Mutating a minibinder against a ferritin-like domain protein

The target is a ferritin-like domain-containing protein from Verrucomicrobiae, or possibly one domain of it: MITNLEQLYFDQLRDLYSAESQLIAALPDLANHVTDPELKRSFQKHMGETRVHRARLQDLFCRHGLNPGGEQCEAVRGLIREARKHVGRARAGHVRDAVLIAVANRIEHYEIAGYGTARAFAECLGYVDDADVLGTSLEEESDADASITRIATGGLFVSGINEAAAIC

The starting design is a minibinder of 77 residues: GLSKDELLDLMEDYYVRYDRWLKEGPGSAIRHSSEGKRRARRIKRLFNDFVDNLDSSDEELYDAADAFVSAVASDMQ

In silico complex, binder last:
């Protein structure tokens, strides 16, 4: 039973830890379905960041004398299942890449919301060092989302994957 | 030699170790300084360069991996 902000805070951290753990397991396979080299490298770079983000969460739990274990994050589990389903239905190439971008955007925004909420709770609880660590992870998730969005929609001088998928 | 997947796992482990050293270990003394931030940006850049070489020649891949590991080791000394 959650009866106070501190219990809610650690519940949110456990959800994030589960989300990161599920992504570590799923990202290699998702990256292997990517056709566009820039998008593929973006997924692979995020794989490294995801391991760092999970390790930060584990260290936060350790600092508080707690373990990160608990219930699986159902939201990310559902998003990953949806990703695999749609990848299997999509023609390889730019259309499948657009599917993977759409799923990645949803996952990144789930994490952005999660880290943002957890940081705000940490600040309210006076856990200043926790808030700093969570803020670093939030910034990195925001940067990853912006990078994937740029790949999807294009930059100033190049067309994005979404436009390529529409032509094909 | 290591497979590309095994090499990636190893490089990710070095990255996790560096981040922990910087946030929880002796590196925390410089973490918020301009020097600490500059070092952290360099380590991230070298990791990303390694990833960019995953489909390159073995020579290019291992050179990038060595550059990353050497920088991690040097910073943590």
């Amino acid at each position: 039973m959650i009866t106070n902000l501190e219990q809610l805070y650690f519940d949110q951290l456990r959800d994030l830890y589960s989300a990161e753990s599920q992504l570590i397991a799923a990202l290699p396979d998702l990256a292997n379905h990517v056709t566009d080299p820039e998008l593929k490298r973006s997924f692979q770079k995020h794989m490294g960041e995801t391991r760092v983000h999970r390790a930060r969460l584990q260290d936060l739990f350790c600092r508080h004398g707690l373990n990160p274990g608990g219930e699986q994050c159902e939201a990310v589990r559902g998003l990953i299942r949806e990703a695999r389903k749609h990848v299997g239905r999509a023609r390889a190439g730019h259309v499948r890449d657009a599917v993977l971008i759409a799923v990645a955007n949803r996952i990144e925004h789930y994490e952005i919301a999660g880290y943002g909420t957890a940081r705000a709770f940490a600040e309210c609880l006076g856990y200043v060092d926790d808030a700093d660590v969570l803020g670093t992870s939030l910034e990195e998730e925001s940067d990853a989302d912006a990078s994937i969005t740029r790949i999807a929609t294009g930059g100033l001088f190049v067309s994005g994957i979404n436009e390529a998928a529409a032509i094909c | 030699g290591l497979s590309k997947d095994e090499l990636l796992d190893l490089m990710e482990d070095y990255y996790v170790r560096y981040d922990r050293w910087l946030k929880e270990g002796p590196g925390s003394a410089i973490r918020h300084s301009s020097e600490g931030k500059r070092r952290a940006r360099r380590i991230k850049r070298l990791f990303n360069d390694f990833v960019d070489n995953l489909d390159s020649s073995d020579e290019e891949l291992y050179d990038a991996a060595d550059a990353f590991v050497s920088a991690v080791a040097s910073d943590m000394q």

The site is a helical surface with many charged side chains. Binder helix 1 lies across target Gly48, Arg51 and Val52 and continues toward Arg56, Asp59, Arg63 and Thr136. Binder helix 3 meets the target between Arg41 and Glu49, and a binder loop reaches target Asp132.

All structures and binding effects described here are computed predictions, not laboratory measurements. Each step makes one mutation in the incumbent, meaning the best design so far, and is judged against it.

Step 1. E24F, in binder helix 1, makes predicted binding much stronger. The original glutamate rests against target Asp59 and forms a salt bridge with Arg63. Phenylalanine gives up that charge pair but still touches both residues, and it also reaches target Arg56, Leu60 and Val133. The likely gain comes from covering a hydrophobic patch tucked among the charged side chains. E24F is carried forward.

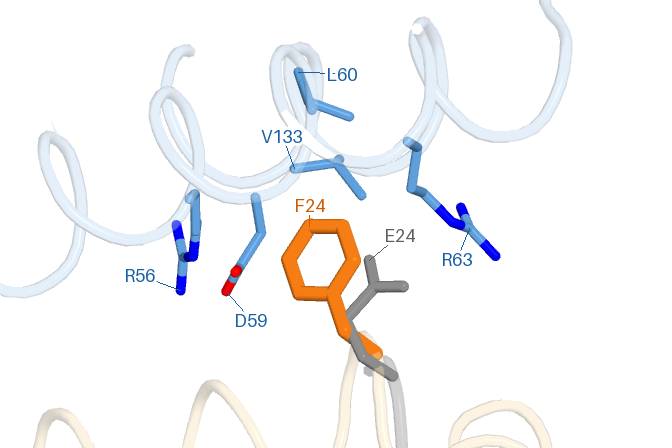
E24F is shown with the old side chain in gray, the new one in orange, and target Arg56, Asp59, Leu60, Arg63 and Val133 in blue. The close-ups each come from a single predicted structure, whose polar contacts are dashed; only those that persist from model to model count as bonds in the text.

Step 2. With L54Y, in a binder loop, predicted affinity falls. Leucine only grazes target Gln44, and the larger tyrosine does the same, so the contacts do not explain the loss. The incumbent keeps Leu54.

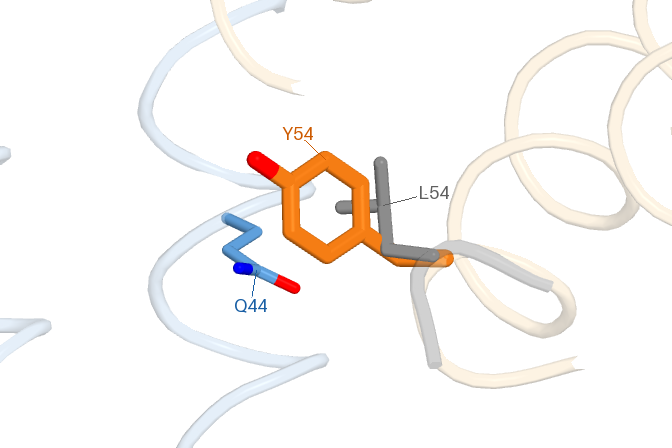
L54Y is shown beside target Gln44.

Step 3. F24Y, in helix 1, has a large negative predicted effect. Tyrosine stays against target Asp59 and Arg63 but loses the phenylalanine's contacts with Arg56, Leu60 and Val133. The rings differ only by a hydroxyl, which is costly to bury without a hydrogen-bond partner and may keep the ring out of the hydrophobic patch. Phe24 stays.

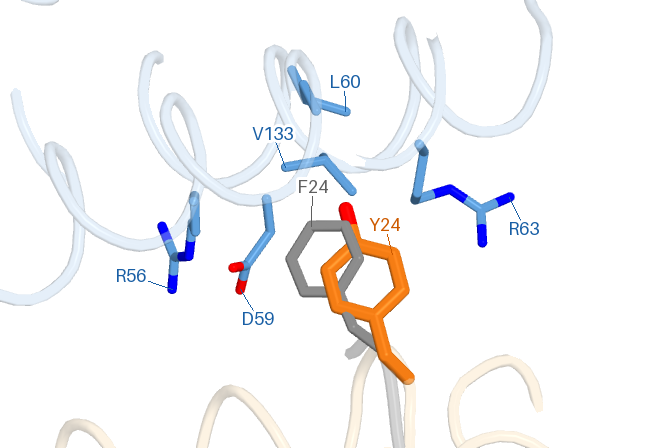
F24Y is shown with target Arg56, Asp59, Leu60, Arg63 and Val133.

Step 4. N48F, in helix 3, raises predicted affinity. Asparagine lies against target Lys45, whereas phenylalanine spans both Lys45 and Glu49. Lysine and glutamate carry their charges at the ends of nonpolar stems, and those stems probably give the ring a surface to rest on. N48F joins E24F in the incumbent.

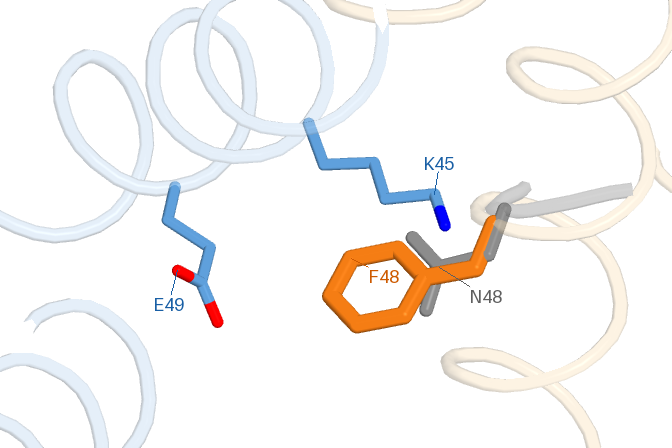
N48F is shown next to target Lys45 and Glu49.

Step 5. After R20Y, in helix 1, predicted binding is much weaker. Arginine leans on target Asp59 and forms a salt bridge with it. The tyrosine variant cannot be placed reliably on the target, so its contacts are unknown. One possibility is that a rigid, bulky ring does not fit where a flexible chain does. Arg20 is retained.

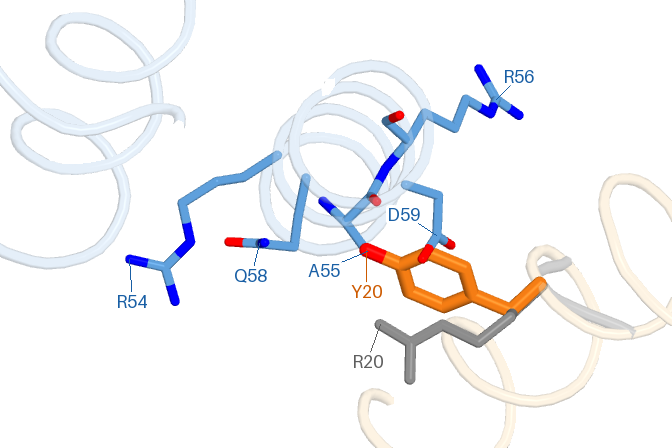
R20Y is laid onto the earlier design's pose, near target Arg54, Ala55, Arg56, Gln58 and Asp59.

Step 6. For the loop mutation L54N, the predicted effect is negative. Leucine's light touch on target Gln44 disappears, asparagine finds no lasting partner, and the binder shifts. Binder Leu8 now meets target Arg51, and binder Val16 meets target Ala55 and Asp59. Meanwhile binder Asp9 loses its salt bridge to target Arg51, and binder Glu12 no longer nestles against target Gly48 and Arg51. Since tyrosine also does worse here, leucine may help shape the binder itself, and it remains in place.

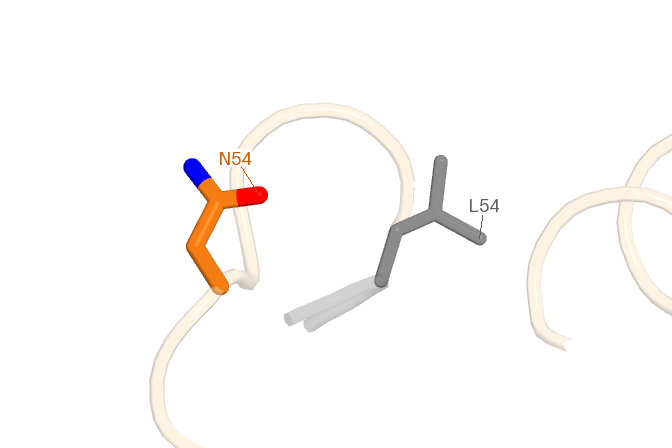
L54N is shown with the old binder laid onto the new pose and no target residue close enough to draw.

Step 7. D19W, in helix 1, sends predicted affinity down sharply. Aspartate touches target Val52 and pairs with the charge of Arg56. Tryptophan touches both but cannot form the salt bridge. Nearby, binder Lys23 leaves target Arg56 and Thr136 to pair with Asp132, and binder Tyr15 gains contact with target Gly48. The lost charge pair, the added bulk or both could be responsible. The incumbent keeps Asp19.

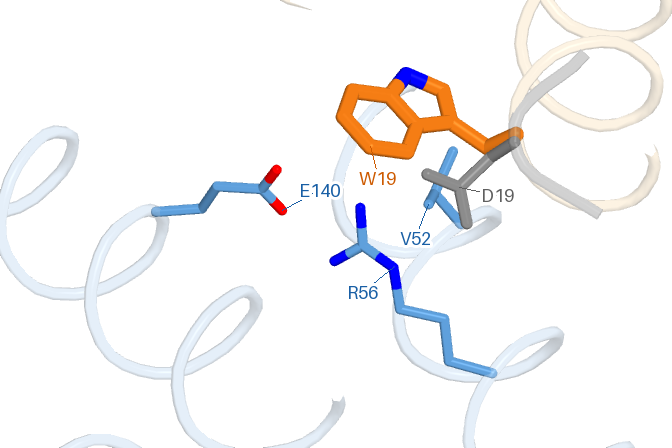
D19W is shown with target Val52, Arg56 and Glu140.

Step 8. K44N, in helix 3, leaves predicted binding far weaker. Lysine forms a salt bridge with target Glu49, while the asparagine variant yields no trustworthy bound arrangement. A shorter, neutral side chain would give up both reach and charge, which suggests that this pairing helps hold helix 3 on the target. Lys44 stays.

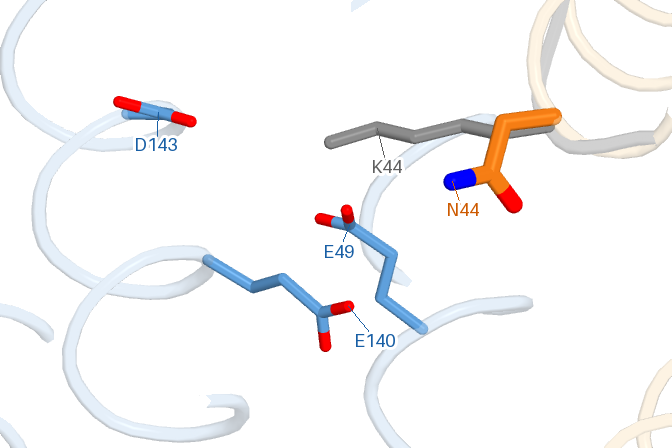
K44N is laid onto the earlier design's pose, with target Glu49, Glu140 and Asp143.

Step 9. The predicted effect of F47V, also in helix 3, is strongly negative. Phenylalanine lies over target Gly48, and with valine the binder's position becomes uncertain. Glycine has no side chain and leaves a hollow on a helix surface. A large ring can plausibly fill that hollow where a short, branched valine cannot. Phe47 is kept.

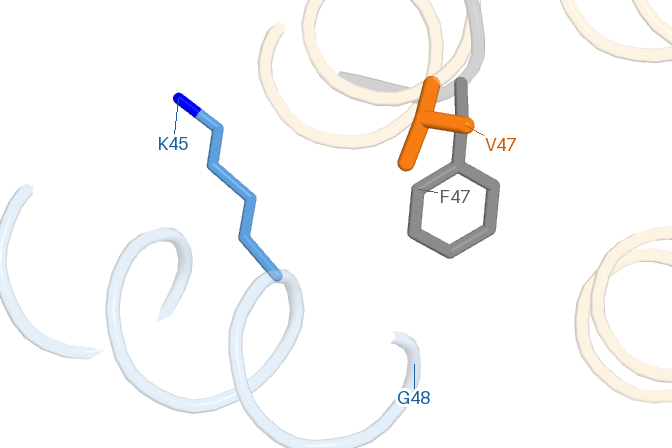
F47V is laid onto the earlier design's pose, beside target Lys45 and Gly48.

Step 10. F24L, in helix 1, lowers predicted affinity. Leucine keeps the contact with target Asp59 but loses Arg56, Leu60, Arg63 and Val133. Hydrophobicity alone therefore seems insufficient. Taken with the glutamate and tyrosine results, this points to a patch suited to a long, flat side chain with no polar tip. The incumbent retains Phe24.

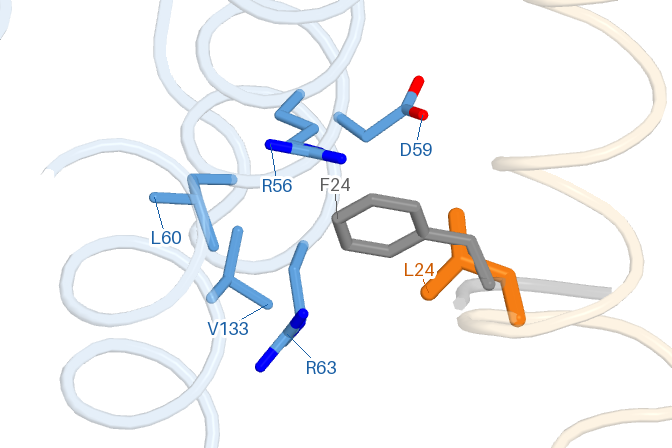
F24L is shown among target Arg56, Asp59, Leu60, Arg63 and Val133.

Step 11. With E12K, in helix 1, predicted affinity falls steeply. Glutamate sits against target Gly48 and Arg51 and forms a salt bridge with the arginine. No dependable model of the complex emerges for lysine. Reversing the charge would put a positive group beside Arg51, so repulsion is a reasonable explanation. Glu12 stays.

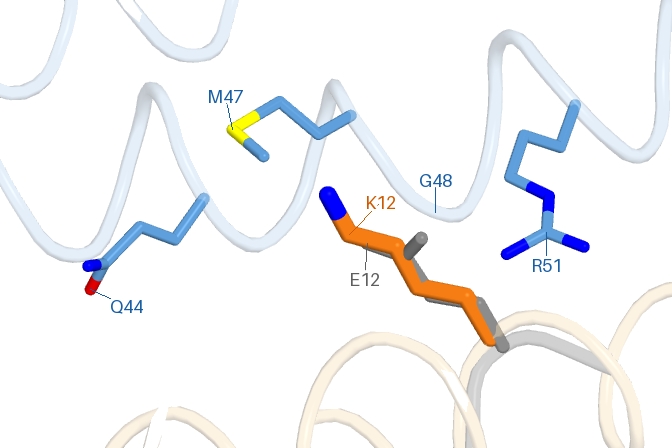
E12K is laid onto the earlier design's pose, with target Gln44, Met47, Gly48 and Arg51.

Step 12. D9T, in helix 1, leaves predicted binding essentially unchanged. Threonine loses the aspartate's salt bridge to target Arg51 but preserves a backbone hydrogen bond to that residue. Elsewhere, binder Arg31 gains a salt bridge with target Asp129. Either the charge at position 9 matters little or the new pairing offsets its loss. The mutation is not carried forward.

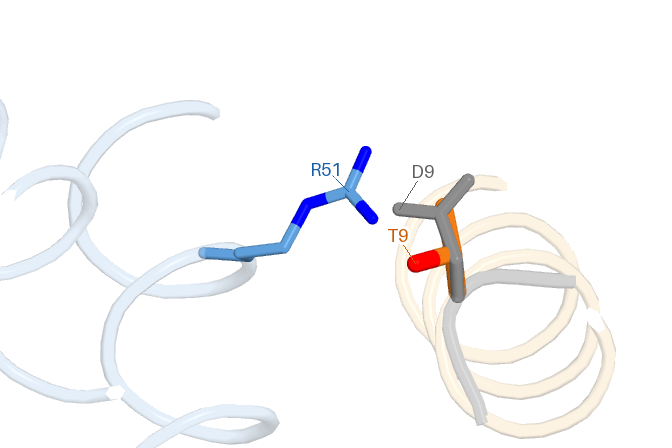
D9T is shown beside target Arg51.

Step 13. K23F, in helix 1, has a positive predicted effect. Lysine touches target Arg56 and Thr136, which puts its positive charge close to the arginine's. Phenylalanine keeps those contacts, removes the like-charge pairing and adds target Val133, which binder Phe24 also touches. Relief of repulsion and fuller coverage of the hydrophobic patch may both contribute. The incumbent now carries K23F, E24F and N48F.

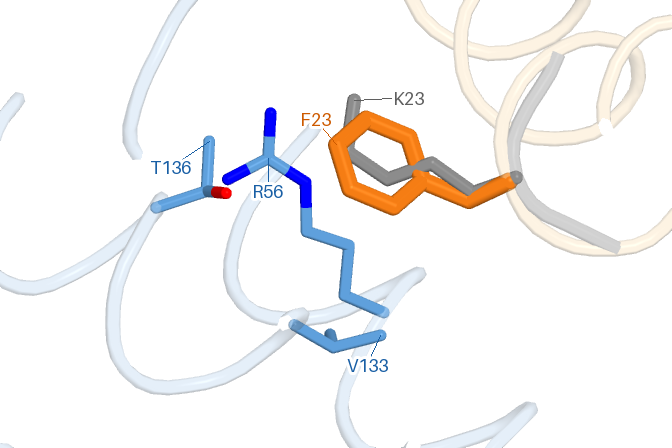
K23F is shown with target Arg56, Val133 and Thr136.

Step 14. The loop mutation R31N weakens predicted binding. Arginine forms a salt bridge with target Asp132, whereas asparagine makes no persistent contact. Binder Phe23 also loses target Arg56, which binder Asp19 now lies against, and the bridge from binder Lys44 to target Glu49 disappears. The loop's charge pair may thus help steady the wider interface. Arg31 is retained.

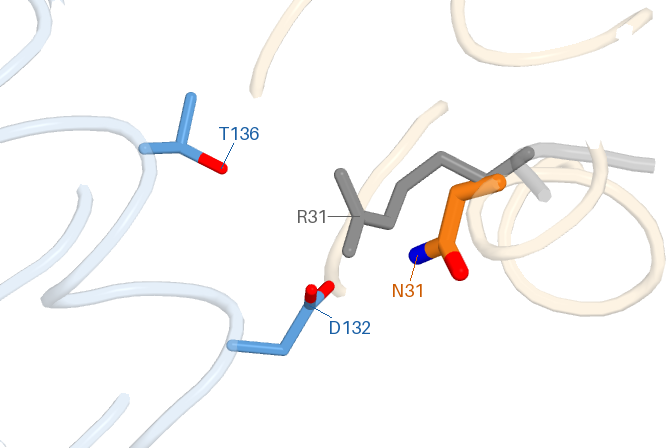
R31N is shown near target Asp132 and Thr136.

Step 15. For R20S, in helix 1, the predicted effect is about neutral. Serine replaces the salt bridge to target Asp59 with a hydrogen bond to the same residue. A positive charge is apparently dispensable here, so the loss with tyrosine in step 5 more likely reflects size or shape. With no clear gain, the incumbent keeps Arg20.

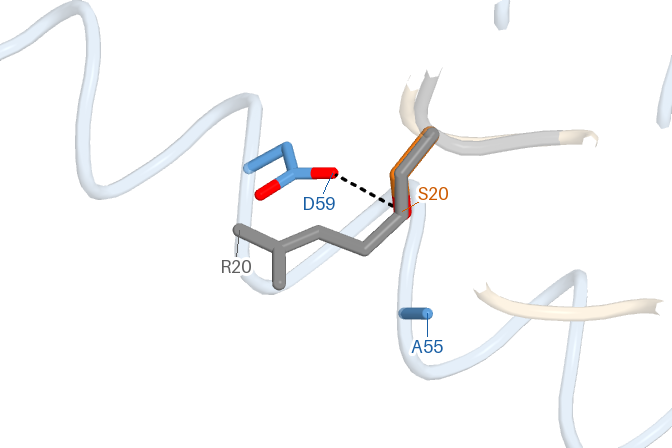
R20S is shown with target Ala55 and Asp59.

Step 16. After D9E, in helix 1, predicted affinity holds roughly steady. Although glutamate keeps the negative charge, it only brushes target Arg51, and the salt bridge is lost. As with threonine, there is no evident cost, which suggests that this bridge contributes little. Asp9 stays.

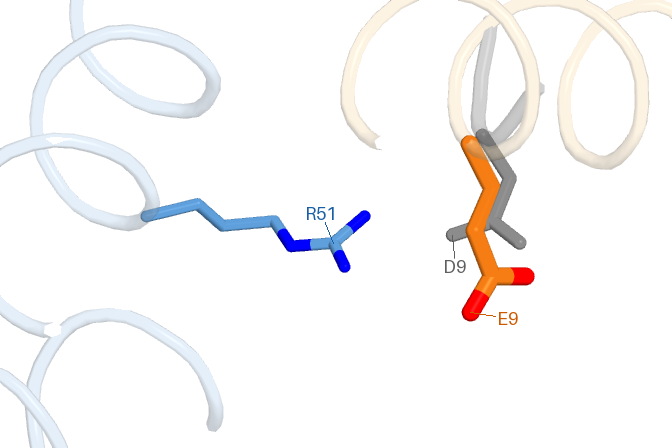
D9E is shown next to target Arg51.

Step 17. D52E, in helix 3, makes little difference to predicted binding. Aspartate pairs with target Lys45, while the longer glutamate lies along both Arg41 and Lys45 and forms salt bridges with them. The added contacts bring no clear benefit, perhaps because ordering flexible side chains and stripping water from their charges costs as much as the pairing returns. Asp52 remains.

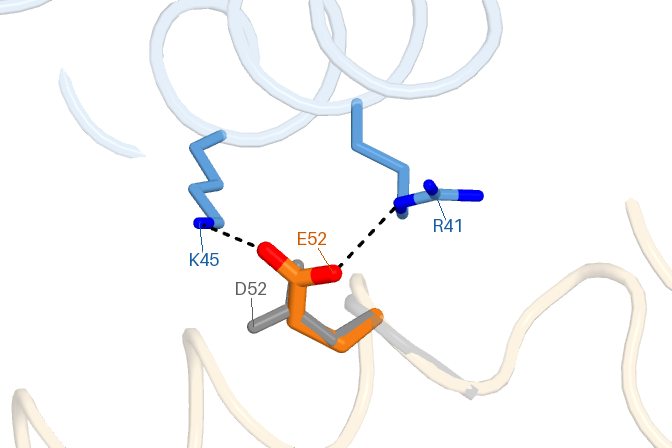
D52E is shown with target Arg41 and Lys45.

Step 18. With E12Q, in helix 1, predicted affinity is about the same. Glutamine still fits against target Gly48 and Arg51, and a hydrogen bond to the arginine replaces the salt bridge. Read alongside step 11, this suggests that the position tolerates losing its negative charge but not acquiring a positive one. The incumbent keeps Glu12.

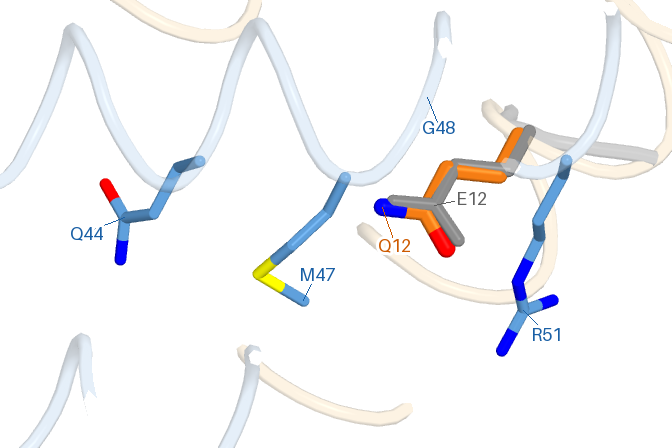
E12Q is shown with target Gln44, Met47, Gly48 and Arg51.

The best design overall carries K23F, E24F and N48F, and its predicted binding is much stronger than that of the starting design. Its sequence is: GLSKDELLDLMEDYYVRYDRWLFFGPGSAIRHSSEGKRRARRIKRLFFDFVDNLDSSDEELYDAADAFVSAVASDMQ

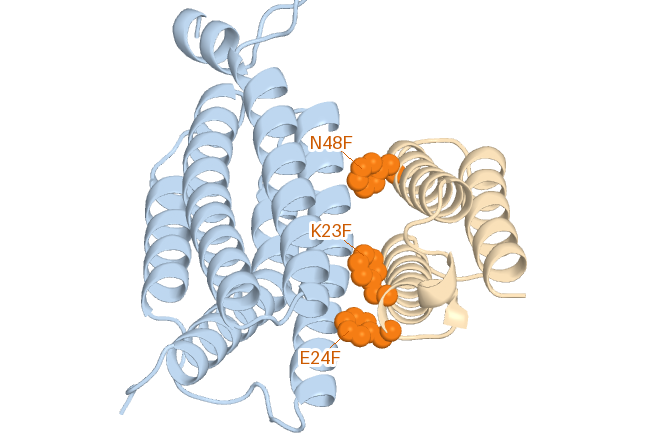
The whole final complex is shown with the target in pale blue, the binder in pale orange, and the side chains changed by K23F, E24F and N48F as orange spheres.

The final interface is modelled with confidence. Binder Tyr15 and Val16 cover target Val52, and binder Val51 rests against target Arg41, Gln44 and Lys45. Binder Asp13 pairs with target Arg51, and binder His32 forms a hydrogen bond with target Asp132. None of these binder positions is mutated in any step, so their importance is untested.

Although this target surface is highly charged, the predictions favor phenylalanine at several binder positions. Phe24 covers the patch around target Leu60 and Val133, and Phe23 extends that coverage toward Thr136. On helix 3, Phe47 lies over target Gly48, and Phe48 lies along target Lys45 and Glu49. Around these rings, the predictions favor keeping binder Asp19 opposite target Arg56, binder Lys44 opposite target Glu49, and binder Arg31 opposite target Asp132. They also favor Leu54, despite its slight contact with the target.

Other binder positions look more forgiving. Position 9 accepts aspartate, glutamate or threonine, position 12 glutamate or glutamine, position 20 arginine or serine, and position 52 either acidic residue. The predictions argue against positive charge at 12 or 23, beside the target's arginines, against tyrosine or leucine at 24, and against shrinking 47 to valine. They also disfavor tryptophan at 19 and tyrosine at 20, so large rings are best reserved for the positions where the target appears to offer both room and nonpolar surface.